Researcher: The target is a bacterial ABM domain-containing protein, with this sequence: MAIVVKYDVQGMDASRYDEIIRQLAAIGQGEPDGRMYHICYGDSERLQVIDVFEDYDRLNAFGQQLLPILQRLGIEVQPEAIEVYNIIEGRAD

The starting minibinder is: NNYSPGEQRARRFMFLLLTSIVPVLEQRAARKKRELKVAGGGRAAELQAEIERLETKIEELKAQAAEYQ

In silico complex, binder last:
């Protein structure tokens, strides 16, 4: 069953977000197994992230890969895993 | 333990992630236990196996989280 992860990120502007994404891609985690959605939203000086993972094992595995990147970049993140009740795909043109 | 500020932040991230997964799995197991009360036959056996797997994973996650304290 799918899990939403809300990441409460401190002081994340666009350059810090882009650097996290670059470092994830460098270790083969740009499109991690089992992440169905990645949404970065908010003000460009205070970006926040929501991920949706297909299950908790995939989420745990990704967290292990993300951890050393956050450490090296000095980024403080408070994550919260939340049960997905339903996902409805829309059509956007 | 003498963790640097960066190591403490990383450990806190991982601790919070794992401890937030536990109640998700606990609620899943609780829902399956409620369904089990009215299930029969093969469905009851499936639910019991799923509950046991979830309870095992919950204990594993709690132990993993404790290592990050």
């Amino acid at each position: 069953m799918a899990i939403v992860v809300k990441y409460d990120v401190q002081g994340m502007d666009a350059s810090r977000y882009d650097e996290i994404i670059r470092q994830l891609a460098a270790i083969g985690q740009g499109e991690p197994d089992g992440r169905m959605y990645h949404i970065c939203y908010g003000d460009s000086e205070r970006l926040q992230v929501i991920d949706v993972f297909e299950d908790y094992d995939r989420l745990n595995a990704f967290g292990q890969q993300l951890l050393p990147i956050l450490q090296r970049l000095g980024i403080e993140v408070q994550p919260e895993a939340i049960e997905v009740y339903n996902i409805i795909e829309g059509r956007a043109d | 333990n003498n963790y640097s500020p960066g190591e403490q932040r990383a450990r806190r991230f991982m601790f919070l992630l794992l401890t937030s997964i536990v109640p998700v799995l606990e609620q899943r197991a609780a829902r399956k236990k409620r369904e089990l009360k009215v299930a029969g036959g093969g469905r009851a056996a499936e639910l019991q196996a799923e509950i046991e797997r979830l309870e095992t994973k919950i204990e594993e996650l709690k132990a993993q989280a404790a290592e990050y304290q």

Modeller: All structures here are computed, and each effect on binding is a judgment from a predicted interface rather than a measurement.

Researcher: The first round puts L17Y and K57F into the binder. What happens?

Modeller: The pair is predicted to destabilize the complex, so the starting design remains the baseline. Binder L17, in the first helix, rests against target L59 and P79, while K57, in the second, lies against target Y56 and forms a salt bridge with D57. The mutant cannot be placed reliably, and neither mutation can be singled out.

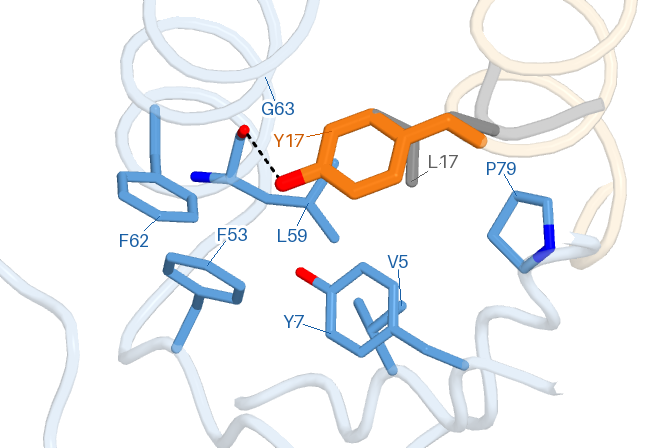
Binder L17Y, with the old side chain in gray, the new one in orange, and target residues including Y7, L59, F62 and P79 in blue. Each close-up shows one of several predicted models, with close polar atoms joined by dashes; a bond that most other predictions lack is treated as absent in the text.

Researcher: What about K57L alone?

Modeller: It too is predicted to destabilize the complex. Leucine cannot form the salt bridge to target D57, and the site may prefer a polar side chain, though the mutant's position is too uncertain to show new contacts.

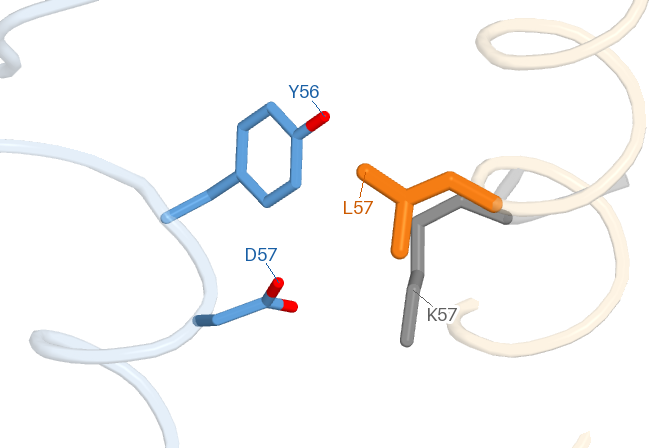
Binder K57L beside target Y56 and D57.

Researcher: How do F13R and R53H fare together?

Modeller: A large destabilization is predicted, with no dependable binding geometry. Binder F13 occupies a mostly hydrophobic pocket formed by target Y7, G63, L66, L70, V77 and P79, whereas binder R53 only grazes target Y56. Burying a charge in that pocket is the likelier cause, but this round does not separate the mutations.

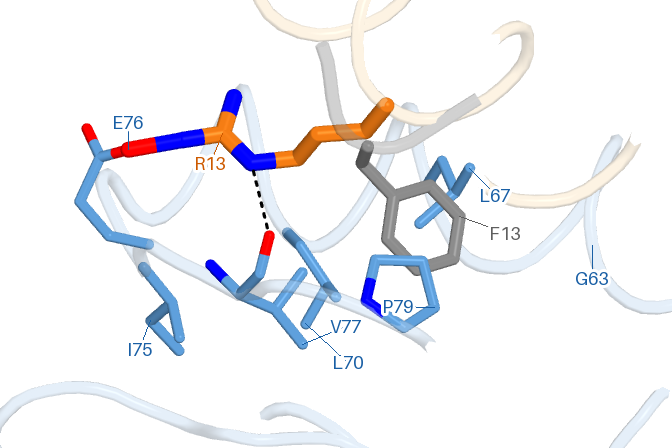
Binder F13R among target residues including L67, L70, V77 and P79.

Researcher: What does R9K do?

Modeller: It is predicted to stabilize the complex and joins the baseline. Like arginine, lysine lies against target E76, but it also donates a hydrogen bond to the backbone of G74. Its shorter reach may suit this target loop. Elsewhere, binder Y68 gains contact with target L67, and binder F13 loses touch with target G63.

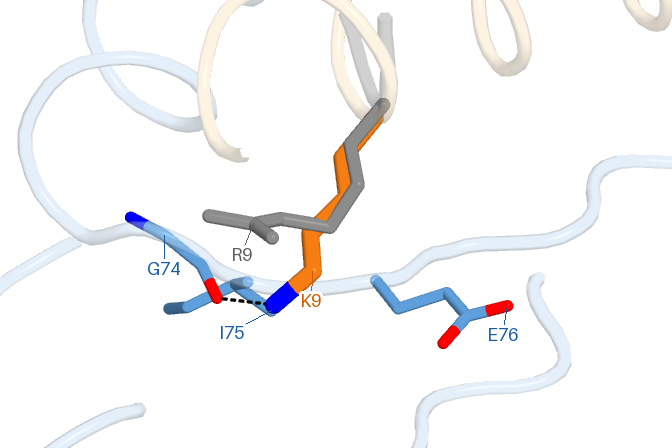
Binder R9K next to target G74, I75 and E76.

Researcher: The next round combines M14Y and L16W.

Modeller: Together they are predicted to stabilize the complex, and both are carried forward. Binder Y14 keeps methionine's contacts with target G63, Q64 and L67 and adds hydrogen bonds to N60 and Q64. Binder W16 covers target Q78 and P79, as leucine does, and extends to E76 and V77.

Binder R12 also gains a salt bridge to target E76, while binder I21 leaves target Y56 and binder Y68 loses its hydrogen bond to target Q64. The polar hydroxyl and the broader ring could each help, so the credit belongs to the pair.

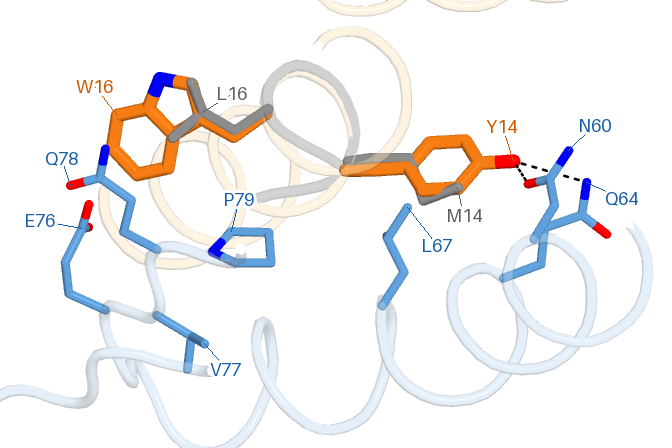
Binder M14Y and L16W with target N60, Q64, L67 and E76 through P79.

Researcher: And S20Y?

Modeller: This mutation is predicted to destabilize the complex severely. Binder S20 sits close against target A81 and hydrogen bonds to its backbone. Tyrosine probably needs more room than is available there, although the mutant has no trustworthy placement to confirm it.

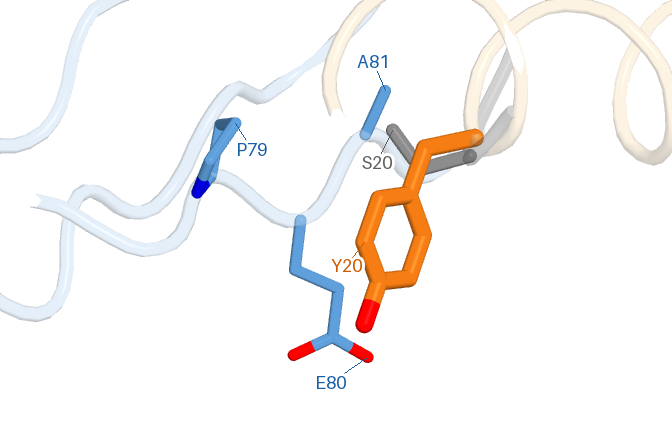
Binder S20Y near target P79, E80 and A81.

Researcher: What follows from R31E?

Modeller: The prediction is a less stable complex. Binder R31 forms a salt bridge with target E83, while glutamate finds no lasting partner, plausibly because like charges repel. Binder R28 also loses its hydrogen bond to the backbone of target M1.

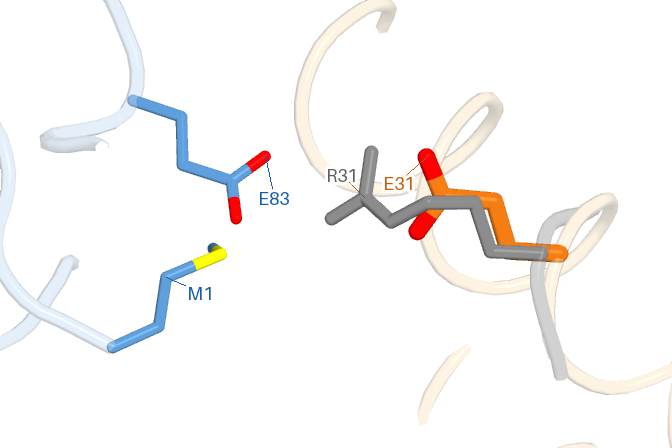
Binder R31E with target M1 and E83.

Researcher: How about P23K?

Modeller: P23K is predicted to stabilize the complex, so it enters the baseline. Neither proline nor lysine makes a persistent contact with the target, but nearby binder I21 now meets target Y56 and N60. Proline lacks the backbone hydrogen that helices use for bonding, so replacing it may let the first helix settle better.

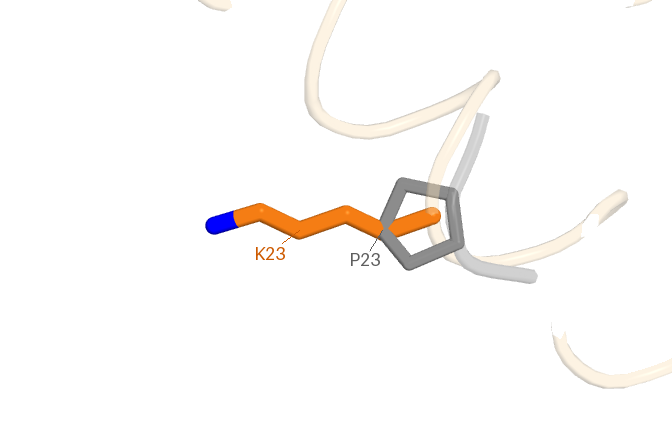
Binder P23K, with no target residue close enough to be drawn.

Researcher: What is the result for F13V?

Modeller: It is predicted to destabilize the complex strongly. Valine retains target L70, V77 and P79 but no longer reaches Y7, G63 or L66, and binder K9 loses its packing against target G74 and I75. Hydrophobicity alone seems insufficient when the side chain leaves the pocket partly empty.

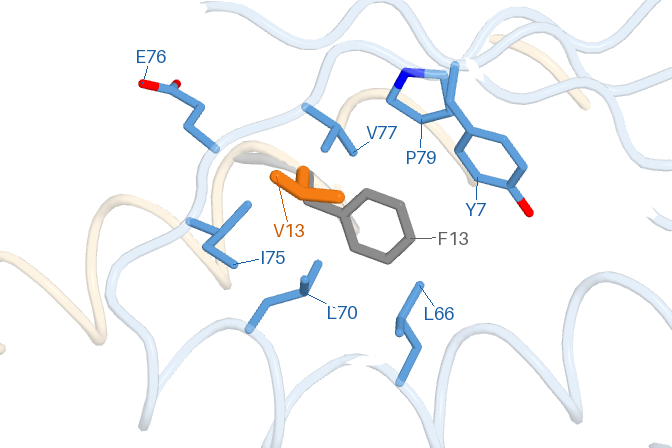
Binder F13V amid target residues including Y7, L66, L70, V77 and P79.

Researcher: Next come E7M and L18R together.

Modeller: They are predicted to destabilize the complex by a wide margin. Binder E7 rests against target Q71, which methionine only brushes. Binder R18 hydrogen bonds to target N60, which leucine hardly reaches, but binder Y14 loses its own bond to N60, suggesting competition. Binder K9 and F13 also lose target I75 and Y7, respectively. Either mutation could be responsible.

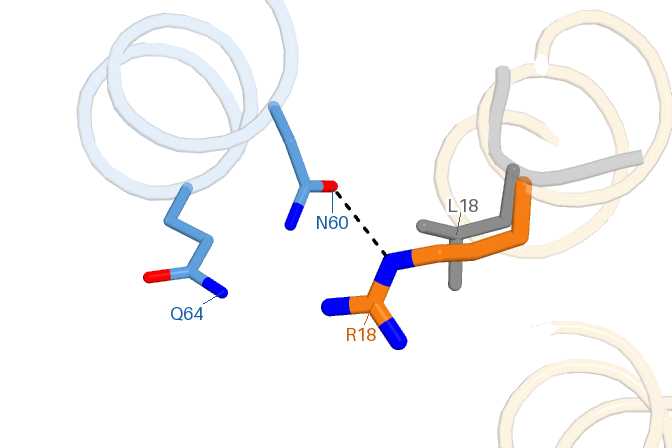
Binder L18R alongside target N60 and Q64.

Researcher: What about R12F with I21F?

Modeller: A much less stable complex is predicted. At binder position 12, the salt bridge to target E76 gives way to a glancing contact with Q78. At 21, phenylalanine keeps target Y56 and reaches I3 but gives up L59 and N60. New contacts appear elsewhere, including a hydrogen bond from the binder's G6 backbone to target Q71, while binder K9 loses its bond to target G74. Lost charge pairing or added bulk could explain the result.

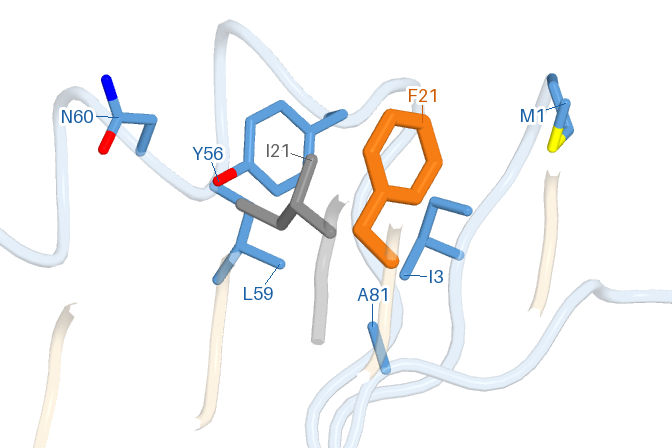
Binder I21F with target residues including I3, Y56, L59 and N60.

Researcher: How does L25K compare with the baseline?

Modeller: It is predicted to destabilize the complex greatly. Lysine still touches target Y56, but binder S20, I21 and V24 lose their packing against target A81, N60 and I82, respectively. A charged side chain may cover the aromatic ring less well than leucine and loosen this stretch of the interface.

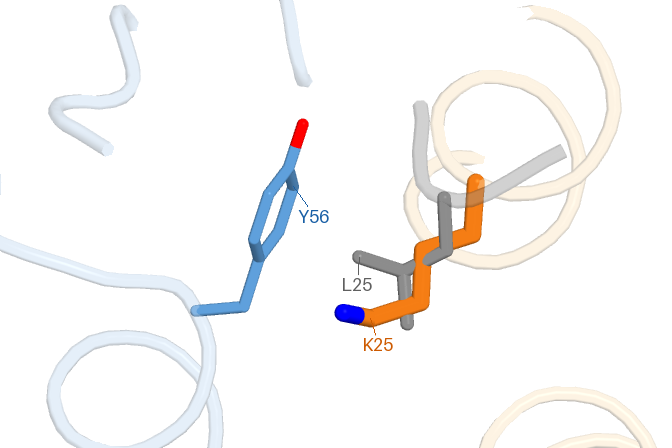
Binder L25K beside target Y56.

Researcher: And F13P?

Modeller: The predicted destabilization is large. Proline touches only target L67 and V77, vacating most of the pocket. Binder E7 loses target Q71, and binder K9 loses its hydrogen bond to target G74. Poor filling probably matters, as with valine, and proline may also distort the helix.

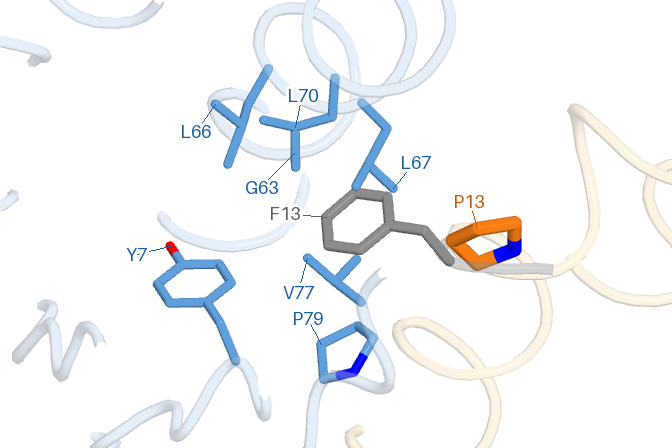
Binder F13P among target residues including Y7, L66, L67, L70 and V77.

Researcher: What does W16Y change?

Modeller: Predicted stability is about the same, and the baseline keeps tryptophan. Tyrosine holds on to target Q78 and P79 but gives up E76 and V77. That suggests tryptophan's extra reach is not essential, at least when another aromatic ring takes its place.

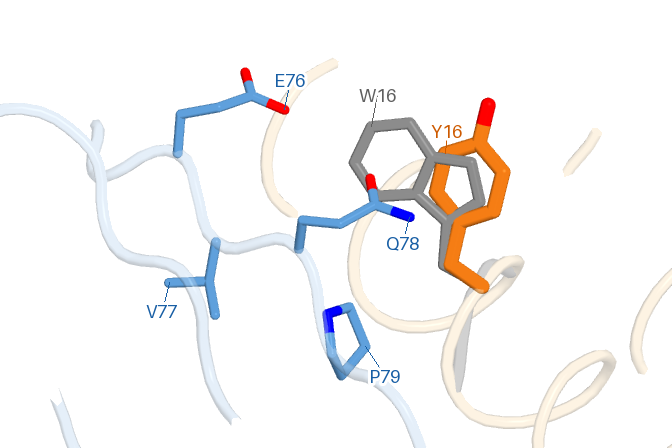
Binder W16Y along target E76, V77, Q78 and P79.

Researcher: How does F13W fare?

Modeller: It is predicted to destabilize the complex, though less than valine or proline. Tryptophan keeps most of the pocket contacts but trades target Y7 for L67. Binder A10 loses target L67, and binder K9 loses its packing against target G74 and I75. The larger ring seems to displace its neighbors, leaving phenylalanine the best fit among those tried.

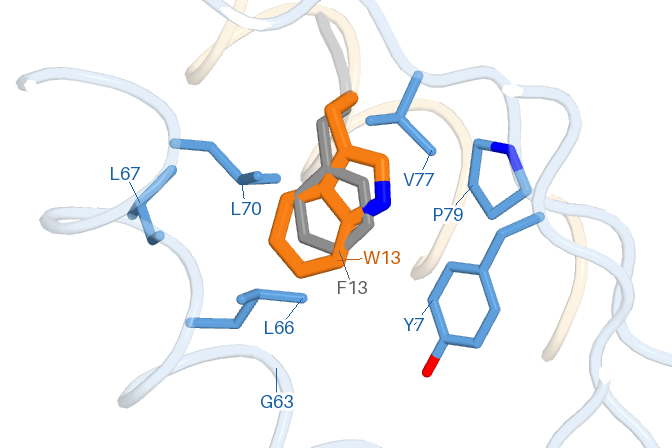
Binder F13W with target residues including Y7, L66, L67, L70 and P79.

Researcher: This round pairs E7F with K57N.

Modeller: The predicted effect is neutral, and neither is kept. Binder F7 lies against target Q71 as glutamate does. Binder N57 keeps the contact with target Y56 and adds a hydrogen bond to it. Binder L61 also reaches Y56 and binder R28 forms a salt bridge with target D55, while binder K9 loses some contact with target G74.

In this baseline, binder K57 already lacks its salt bridge to target D57, so another polar residue may serve as well. The two mutations could also offset each other.

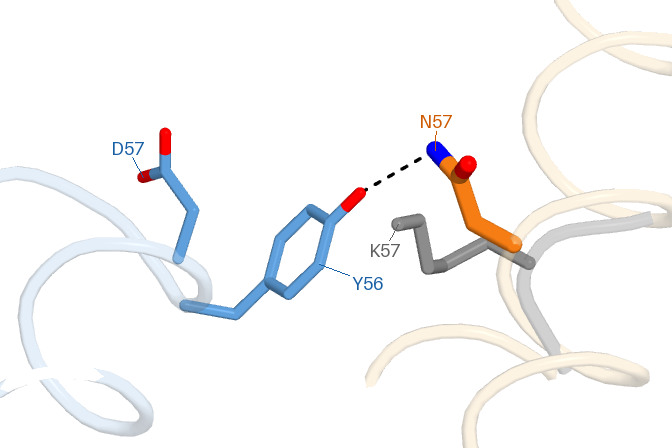
Binder K57N near target Y56 and D57.

Researcher: What happens with S20L?

Modeller: Leucine is predicted to destabilize the complex. It spreads over target P79, E80 and A81, but its side chain cannot make serine's hydrogen bond to the A81 backbone. Among other shifts, binder V24 trades target A81 for I3. Taken with S20Y, this suggests that a small hydrogen-bonding residue is worth more here than added surface.

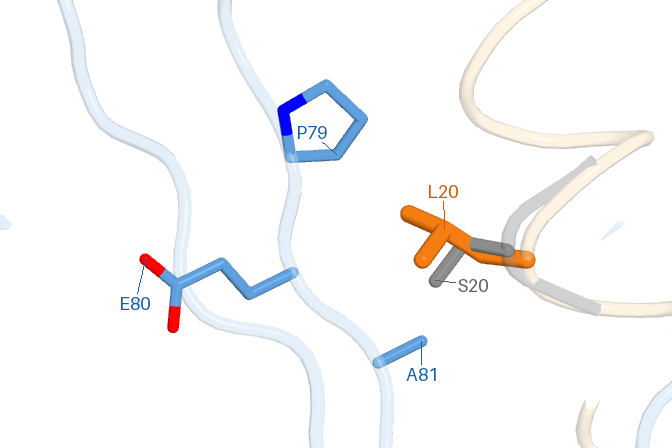
Binder S20L next to target P79, E80 and A81.

Researcher: And L18D?

Modeller: It is predicted to destabilize the complex sharply. Leucine only skims target N60 and aspartate only skims Y56, so the direct contacts explain little. Farther away, binder E7 loses target Q71 and binder K9 loses its bond to target G74. Since the round containing L18R also fares poorly, charge at this position may disturb how the helix sits.

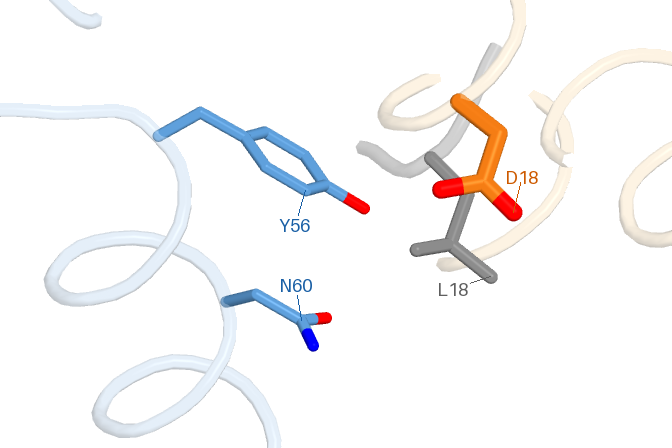
Binder L18D with target Y56 and N60.

Researcher: Which design is best overall?

Modeller: The one carrying R9K, M14Y, L16W and P23K. Its complex is predicted to be far more stable than the starting one, and its interface is modelled with confidence. Its sequence is: NNYSPGEQKARRFYFWLLTSIVKVLEQRAARKKRELKVAGGGRAAELQAEIERLETKIEELKAQAAEYQ

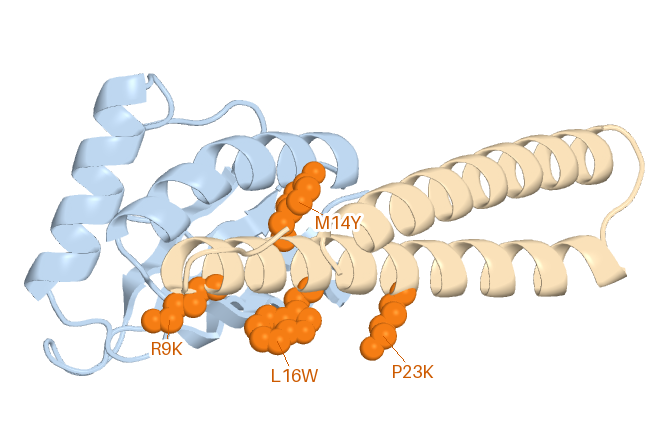
The whole final complex, with the target in pale blue, the binder in pale orange, and the side chains changed by R9K, M14Y, L16W and P23K as orange spheres.

Researcher: So what does this target want from a binder?

Modeller: The predictions favor a continuous first helix with a hydrophobic face of well-matched side chains. Binder F13 fills the pocket around target Y7, L66, L70 and V77. Binder L17, I21 and L25 continue that face across target P79, L59 and Y56, although only L25 among them is mutated alone. Tyrosine at 14 and tryptophan at 16 are favored as a pair, and tyrosine does about as well at 16.

Polar binder residues secure the edges. The predictions favor lysine at 9 and a small serine at 20 for bonding to the backbone of target G74 and A81, and arginine at 31 facing target E83. Binder R12 and R28 add modelled salt bridges to target E76 and E83, and position 57 seems best kept polar.

The choices to avoid in the binder are a smaller or larger residue at 13, bulk at 20, an acid at 31, lysine at 25, and aspartate or perhaps any charge at 18. The predictions also favor keeping proline out of the middle of the helix, even at position 23, where it makes no lasting contact with the target.